The target is tropinone reductase, an enzyme from flowering plants, and the sequence used here may be only one domain of it. The site combines a helix, the loop leading into it and a neighbouring strand.

Target sequence: MDGFSKDKRWNLQGMTALVTGGTKGIGYAIVEELAGLGARVHTCSRTITELNDCLLEWKAKGFRVTGSVCDVSNQAQREKLLNAVSSEFNGKLNVLIFQS

The binder is an antibody Fv with a heavy chain (HC) and a light chain (LC), each numbered sequentially rather than by an antibody scheme.

Starting design: VH: DVQLQESGPSLVKPSQTLSLTCSVTGDSISGGGWSWIRKFPGNRLEYMGYVFNEEYAYYNPSLKSRISITRDTSKNQYYLDLNSVTTEDTATYYCANGSGEYWGQGTLVTVSA VL: DIVLTQSPATLSVTPGNSVSLSCRASQSSDGEVHWYQQKSHESPRLLIKFDSQRMSGIPSRFSGSGSGTDFTLSINSVETEDFGMYFCQQETVDSVTFGGGTKLEIK

This is the structural model for those sequences.
């Protein structure tokens, strides 16, 4: 964790992030930390069911998270993901975290 | 208390477009994925597709040339359009949220001359 | 597309006995199978998601297991309210498909 703890009121308001594989494991924790600090986060999952479950949880916490169903190992699907991210964030992506 | 309800015609003629509406209450449709599923006579289920955010929809490949799923977040509704129907499209049509936790009651659509 | 084959097509059981319903995928996948129950004149009801995660409000007599290509829904001590259709569903990024269903009926 960086040296800017929540006690110093660190926030990422206005920042945009793509976190691949954000619906489980380490990716989930990354999404929660970034969104909890005020970032807009786009994530992806290989299934609509897992994605919807996570998005509902994050919405209940007041987090700004959107998502796509995507297998990031597939080039055409990566292109579709990037188009969705570009549209969602009006062409501005500040942070990219590749997590599998 | 999320609730989904299908509405639309119960009878459609072959070659026409089947258009259905799902009205959602108790949650906003803007944050997640929303699905259409149908059950044929004989109890076979077919997943038709879903719409997610404005740039992303999934369609069953067997329906890809005929199906469109769209949404209107201002009305909190989403829609199924299935073109060029035949009698084989006779089924009970369900709307459901993307995780399959909430379903509408289903609406029987008969395709018949 | 991944084809899900459910067996048996019909399963007759006396209430109080235990049963297992089979779902076999045509190829190994990412392993995420969901189970639905549908009773006459009702909408499908999600019982188990992600192979083994029981939904809130689903009795503990329902359990799911399996991996790879073979998945099972088990019902310990079947009750009369359990009769109906059971469907497995799998998901990949390119495909969402249901099995053909198993009808659970009273013997």
């Amino acid at each position: 964790m960086d040296g800017f703890s929540k006690d110093k009121r660190w926030n990422l308001q206005g920042m945009t992030a793509l976190v691949t594989g954000g619906t489980k494991g380490i990716g989930y924790a990354i999404v929660e930390e970034l969104a909890g600090l005020g970032a807009r986060v786009h994530t992806c999952s290989r299934t609509i069911t897992e994605l919807n479950d996570c998005l509902l949880e994050w919405k209940a916490k007041g987090f700004r998270v959107t998502g796509s169903v995507c297998d990031v190992s597939n080039q055409a699907q990566r292109e579709k993901l990037l188009n969705a991210v570009s549209s969602e964030f009006n062409g501005k992506l500040n942070v990219l975290i590749f997590q599998s | 208390d999320v609730q989904l309800q299908e509405s639309g015609p119960s009878l459609v003629k072959p070659s026409q477009t089947l258009s259905l509406t799902c009205s959602v209450t108790g949650d906003s449709i803007s944050g997640g994925g929303w699905s259409w599923i149908r059950k044929f006579p004989g109890n076979r289920l077919e997943y038709m597709g879903y719409v997610f955010n404005e740039e992303y929809a999934y369609y069953n490949p067997s329906l890809k040339s005929r199906i469109s799923i769209t949404r209107d977040t201002s009305k909190n509704q989403y829609y199924l359009d299935l073109n060029s129907v035949t009698t084989e499209d006779t089924a009970t049509y369900y709307c459901a949220n993307g995780s399959g936790e909430y379903w509408g009651q289903g609406t029987l659509v008969t395709v018949s001359a | 597309d991944i084809v899900l084959t459910q067996s048996p097509a019909t399963l007759s059981v006396t209430p109080g006995n235990s049963v297992s319903l089979s779902c076999r995928a045509s190829q190994s996948s990412d392993g995420e199978v969901h189970w639905y129950q549908q009773k006459s004149h009702e909408s499908p009801r999600l019982l188990i998601k992600f192979d083994s995660q029981r939904m809130s409000g689903i009795p503990s007599r329902f359990s799911g297991s399996g991996s790879g290509t073979d998945f099972t829904l088990s019902i310990n001590s079947v009750e009369t309210e359990d009769f109906g259709m059971y469907f497995c569903q799998q998901e990949t990024v390119d495909s969402v498909t249901f099995g053909g269903g198993t009808k659970l009926e009273i013997k």

Residues marked HC or LC are the binder's, and all others are the target's. The helix presents I48, T49, N52, D53, L55 and K59, the loop R46 and T47, and the strand G67 to C70. Every structure and every effect on binding described here is computed, not measured.

Is HC Y50->D + LC D30->E + LC E32->F + LC F50->W predicted to weaken or strengthen the binder's association with the target?

Result: Weakens it greatly, and the complex cannot be modelled reliably. In the starting design, HC Y50 (CDR-H2) covers I48, LC D30 and LC E32 (CDR-L1) form salt bridges with R46 and K24, and LC F50 (CDR-L2) lies against T49 and E50. A charge beside hydrophobic I48 is a plausible problem, but no one mutation can be blamed.

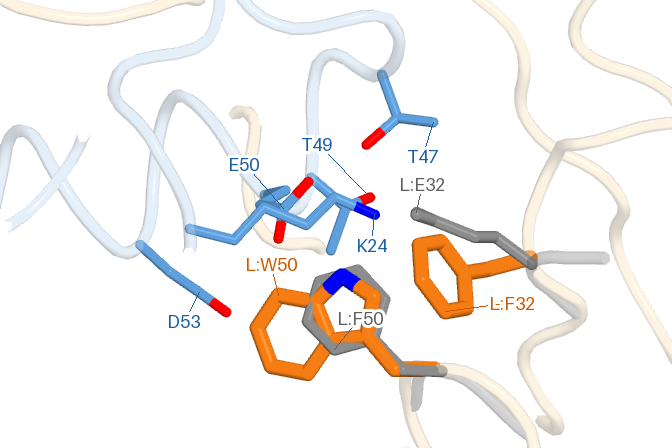
LC E32->F and LC F50->W are overlaid on the earlier pose near K24, T49 and E50, with old side chains gray, new ones orange and target residues blue. These views use one predicted model apiece and draw its polar contacts as dashes; the description keeps to bonds found in a majority of the models.

Does HC S28->A + HC Y50->R weaken predicted binding?

Result: Yes, severely, leaving no trustworthy pose. HC S28 (CDR-H1) only grazes K59, so suspicion falls on the loss of the ring over I48. Both charged replacements of HC Y50 fare badly, though neither is tested alone.

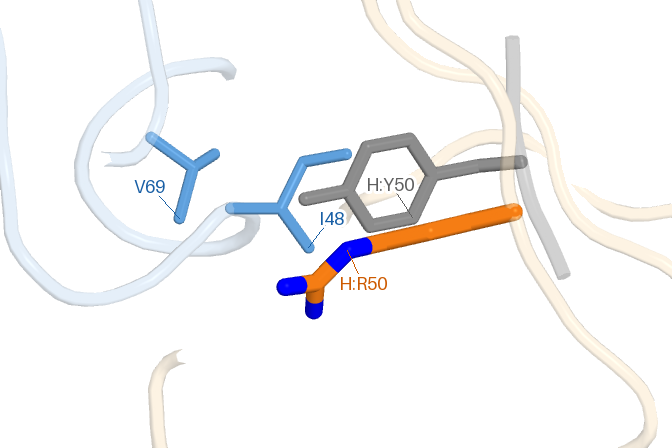
HC Y50->R is shown with I48 and V69.

Could you advise whether HC G32->L weakens or strengthens the modelled grip on the target?

Result: Strengthens it. This CDR-H1 glycine hardly reaches N52, whereas leucine rests against N52, L55 and L56. Covering the helix's nonpolar leucines probably outweighs the loss of a hydrogen bond from HC E55 to S87. This becomes the best design so far.

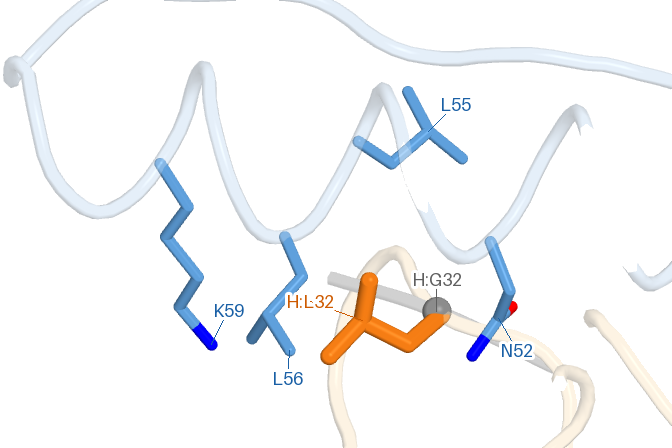
HC G32->L is shown with N52, L55, L56 and K59.

Does HC G98->A + LC E32->D weaken or strengthen the computed association?

Result: Does neither. In CDR-H3, alanine turns a faint contact with I48 into a firm one, while the shorter LC aspartate meets T47 instead of brushing K24. However, LC E91 loses its hydrogen bond to the I48 backbone, so gains and losses may cancel. The pair is not kept.

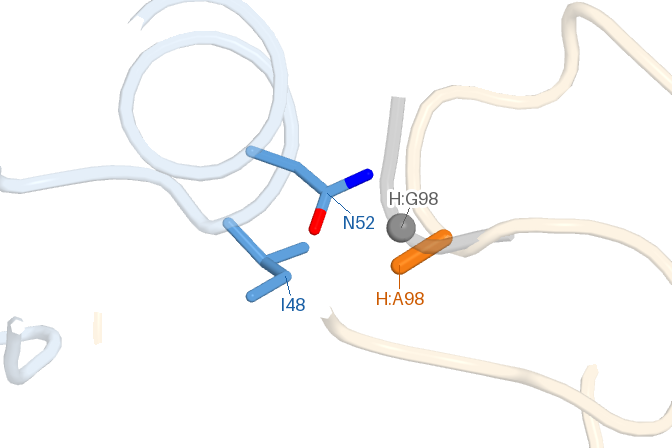
HC G98->A is shown with I48 and N52.

Is HC G98->R expected to weaken binding?

Result: Yes, drastically, and no dependable pose emerges. The glycine sits just off I48, T49 and N52. The space seems able to take alanine's methyl group but not a long, charged side chain.

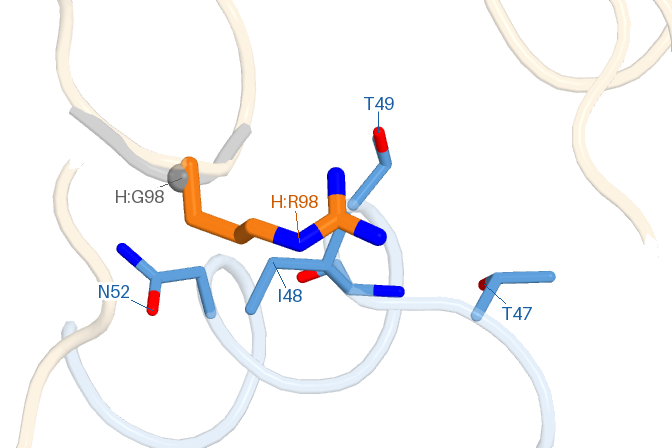
HC G98->R is overlaid on the earlier pose beside T47, I48, T49 and N52.

Would HC S28->Y + HC N97->H loosen or tighten the predicted grip?

Result: Loosens it. Tyrosine preserves the backbone hydrogen bond to K59, and histidine in CDR-H3 leans on N52, which asparagine only skims. LC D30 gains a salt bridge with R46, but HC S99 comes away from T49. These contacts do not clearly explain the decline, and both mutations are dropped.

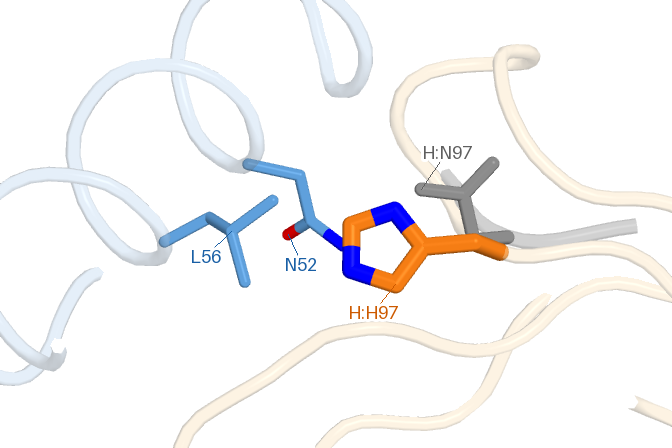
HC N97->H is shown with N52 and L56.

Does HC G33->D weaken or strengthen the modelled association?

Result: Weakens it sharply, with no credible pose. This CDR-H1 glycine hydrogen-bonds to N52 through its backbone. Such a close approach probably leaves little room for a side chain, especially one whose charge would be buried.

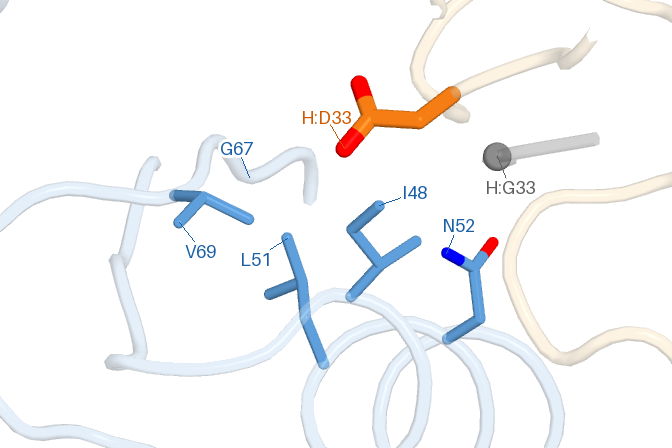
HC G33->D is shown with I48, L51, N52, G67 and V69.

Does HC Y56->I weaken computed binding?

Result: No, it strengthens it. The CDR-H2 tyrosine lies against K80, while isoleucine settles against S68 and A84. The LC D30 salt bridge to R46 and a hydrogen bond from LC H34 to T49 also appear, suggesting that a smaller residue lets the whole Fv seat better. This is now the best design so far.

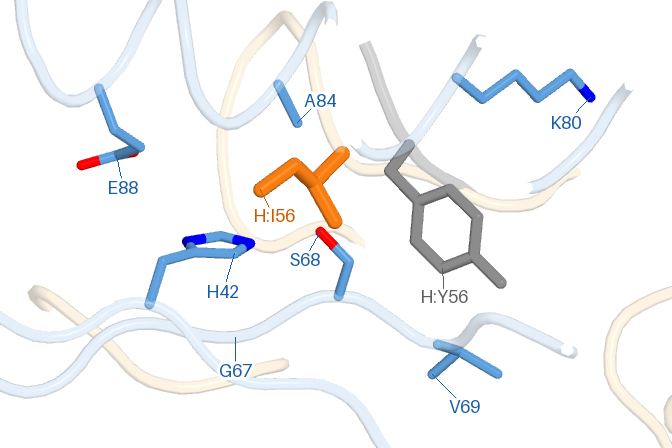
HC Y56->I is shown with S68, V69, K80 and A84.

Can you say whether LC E91->Y weakens or strengthens the predicted hold?

Result: Weakens it greatly, and the binder cannot be placed with confidence. This CDR-L3 glutamate touches T47 and hydrogen-bonds to the backbone of I48 and T49 and to the T49 side chain. A carboxylate suits the exposed backbone NH groups at the start of a helix, and a bulky ring probably cannot stand in for it.

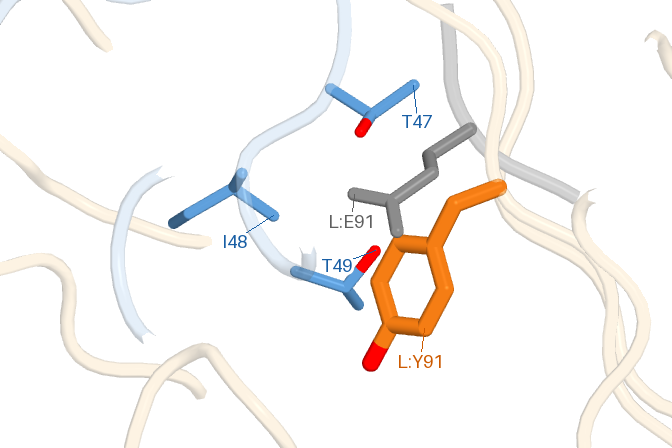
LC E91->Y is shown with T47, I48 and T49.

Is HC G31->Y + HC I56->A + LC D30->L + LC E91->L predicted to weaken or strengthen the association?

Result: Weakens it by a wide margin. The CDR-H1 tyrosine reaches T66, but alanine gives up S68 and A84, and LC L30 cannot form the salt bridge with R46. LC L91 still touches T47 but has none of glutamate's hydrogen bonds. Backbone bonds from HC S28 and HC S30 to K59 also vanish. The blame cannot be divided, though the outcome agrees with LC E91 being important.

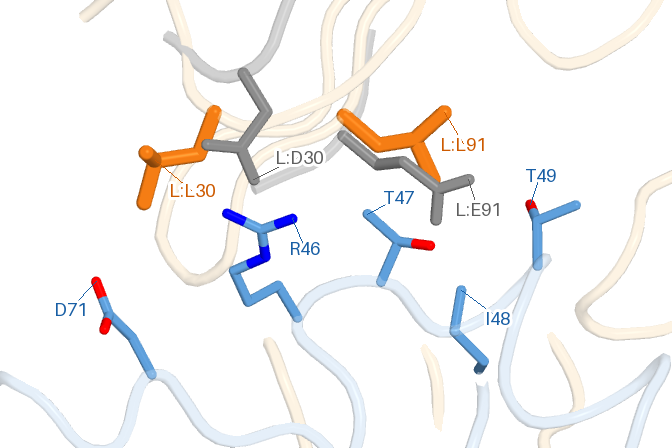
LC E91->L and LC D30->L are shown with R46, T47, I48, T49 and D71.

Does LC F50->L weaken modelled binding?

Result: No, binding looks unaffected. Leucine keeps the contact with E50 and lets go of T49, while LC D94 loses a hydrogen bond to Q77. The ring appears dispensable, but the mutation offers no gain and is not kept.

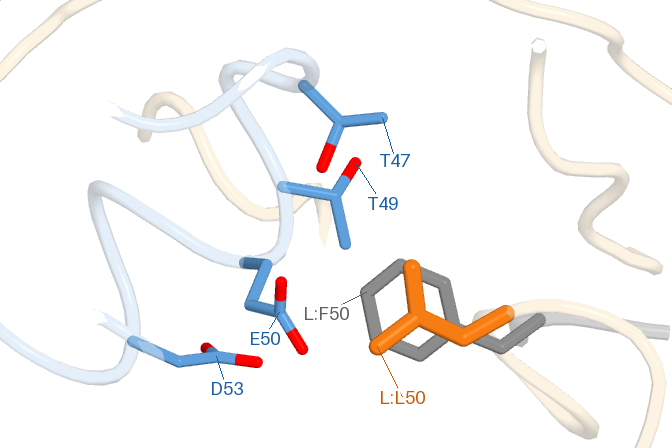
LC F50->L is shown with T47, T49, E50 and D53.

Could you tell me whether HC S30->I weakens or strengthens the expected grip?

Result: Neither, the grip is essentially unchanged. This CDR-H1 position bonds to K59 through its backbone, which isoleucine does equally well. Serine stays for now.

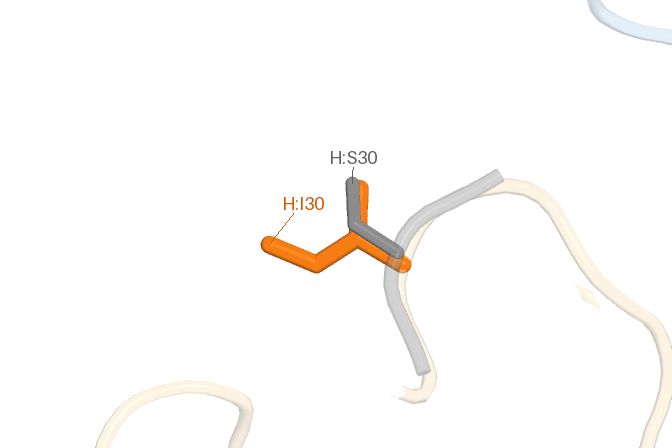
HC S30->I is shown, with no target residue close enough to be drawn.

Does HC S30->E + HC F52->L + HC I56->S + LC E32->D weaken or strengthen the computed association?

Result: Strengthens it, despite several lost contacts. HC E30 retains the backbone bond to K59. In CDR-H2, leucine touches S68 where phenylalanine covered I48, L51 and L55, and serine makes no lasting contact. LC D32 gives up the K24 salt bridge, and hydrogen bonds from LC H34 to T49 and LC D94 to Q77 disappear. HC S99 gains a hydrogen bond to D53, although HC E101 also draws near that like charge. The contacts do not readily account for the improvement, and all four mutations pass together into the best design so far.

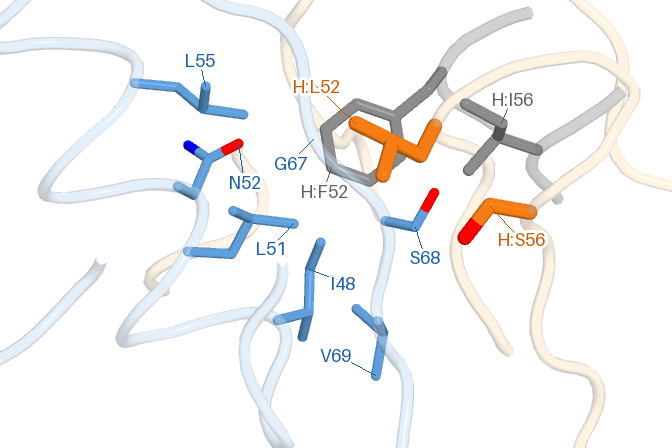
HC F52->L and HC I56->S are shown with I48, L51, L55 and S68.

Is HC S99->A predicted to weaken binding?

Result: No, binding looks about the same. Alanine keeps this CDR-H3 position against T49 but cannot hydrogen-bond to D53, so that bond seems to contribute little here. Serine is retained.

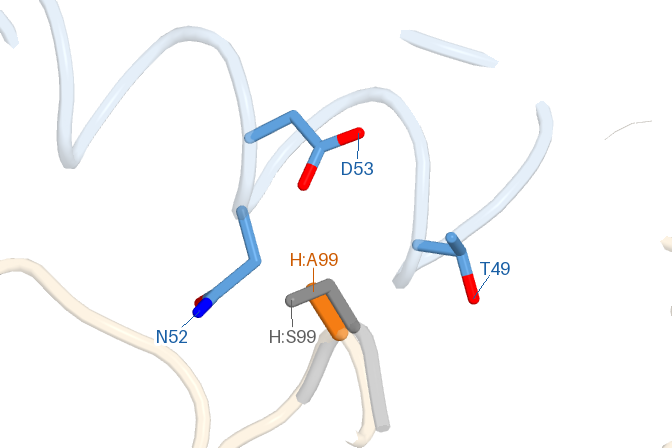
HC S99->A is shown with T49, N52 and D53.

Would HC G98->A + HC E101->T weaken or strengthen the modelled grip?

Result: Strengthens it. Alanine fits against I48 and N52, and threonine, which makes no lasting contact, removes a CDR-H3 negative charge from beside D53. HC L32 now reaches K59, and HC S99 trades its T49 contact for a hydrogen bond to N52. Relief of repulsion is an appealing explanation, since the alanine brought no gain in its earlier pairing, but neither mutation is tested alone. Both join the best design so far.

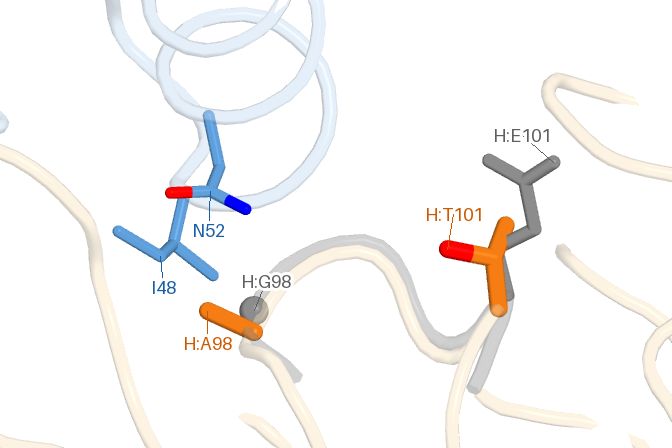
HC G98->A and HC E101->T are shown with I48 and N52.

Does HC S99->F weaken or strengthen the predicted association?

Result: Weakens it greatly. Serine's hydrogen bonds to N52 and D53 give way to a ring pressed against T49 and D53. As alanine was tolerated earlier, bulk in this polar spot is a likelier cause than the missing hydroxyl alone.

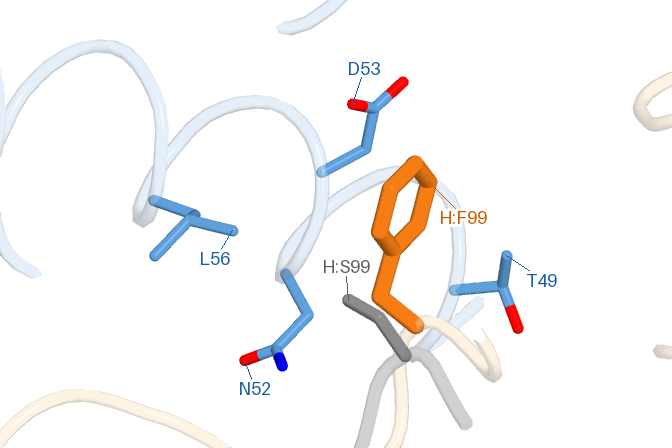
HC S99->F is shown with T49, N52, D53 and L56.

Does LC V33->L weaken computed binding?

Result: No, it makes little difference. Neither residue engages the target from this CDR-L1 position. Neighbouring LC D32 picks up a hydrogen bond to T47 without evident benefit, and valine stays.

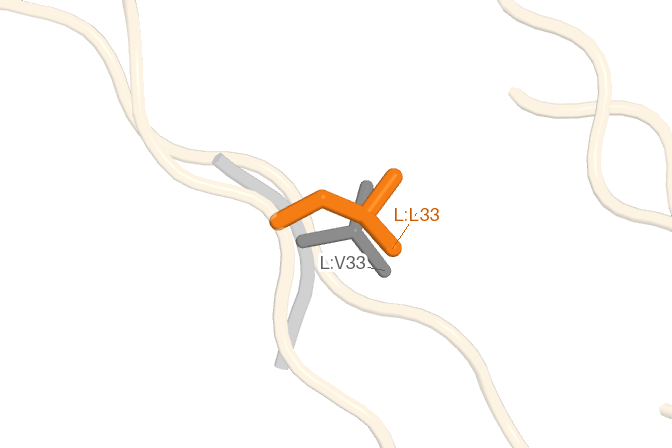
LC V33->L is shown, with no target residue near enough to be drawn.

Could you advise whether LC R54->L weakens or strengthens the expected hold?

Result: Neither, the hold is much the same. This CDR-L2 position makes no sustained contact with either side chain, and LC D30 easing away from R46 has no evident cost. The mutation is not kept.

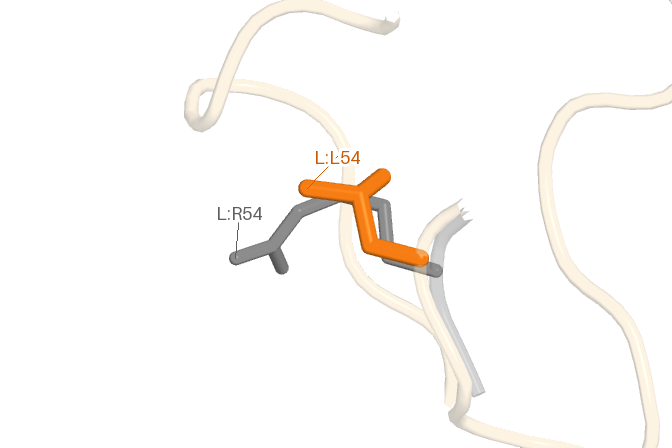
LC R54->L is shown, with no target residue within drawing range.

The best design overall carries HC S30->E + HC G32->L + HC F52->L + HC Y56->S + HC G98->A + HC E101->T + LC E32->D. It is predicted to bind far better than the starting design, and its interface is modelled with confidence.

Final design: VH: DVQLQESGPSLVKPSQTLSLTCSVTGDSIEGLGWSWIRKFPGNRLEYMGYVLNEESAYYNPSLKSRISITRDTSKNQYYLDLNSVTTEDTATYYCANASGTYWGQGTLVTVSA VL: DIVLTQSPATLSVTPGNSVSLSCRASQSSDGDVHWYQQKSHESPRLLIKFDSQRMSGIPSRFSGSGSGTDFTLSINSVETEDFGMYFCQQETVDSVTFGGGTKLEIK

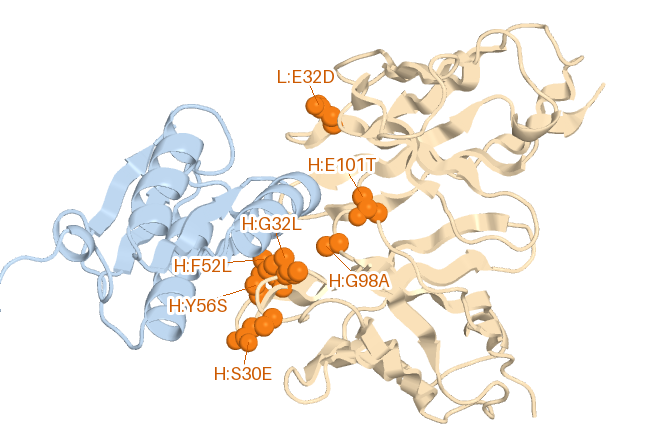
The final complex is shown with the target pale blue, the binder pale orange and the side chains that differ from the start as orange spheres.

What, then, does this target want from a binder?

The predictions favor a close fit along the helix from I48 to K59. At its start, they favor glutamate at LC 91, hydrogen-bonding to I48 and T49, with HC Y50 covering I48. In the middle, they favor small residues: glycine at HC 33, alanine or glycine at HC 98, and serine or alanine at HC 99. Farther along, a hydrophobic leucine at HC 32 suits L55 and L56, while the backbone of HC 28 and HC 30 bonds to K59.

In the final model, salt bridges from HC D27 to K59 and framework residue LC K49 to D53 support this core, and LC V93 spans R46, V69 to D71 and Q77, though none of these binder residues was varied. HC 30, LC 33, LC 50 and LC 54 tolerate some change, and HC 56 needs no aromatic ring.

The predictions argue against aspartate at HC 33, arginine at HC 98, a large ring at HC 99 and loss of the LC 91 carboxylate. More tentatively, since the evidence comes from combined mutations, they disfavor a charge at HC 50 and an acidic side chain close to D53.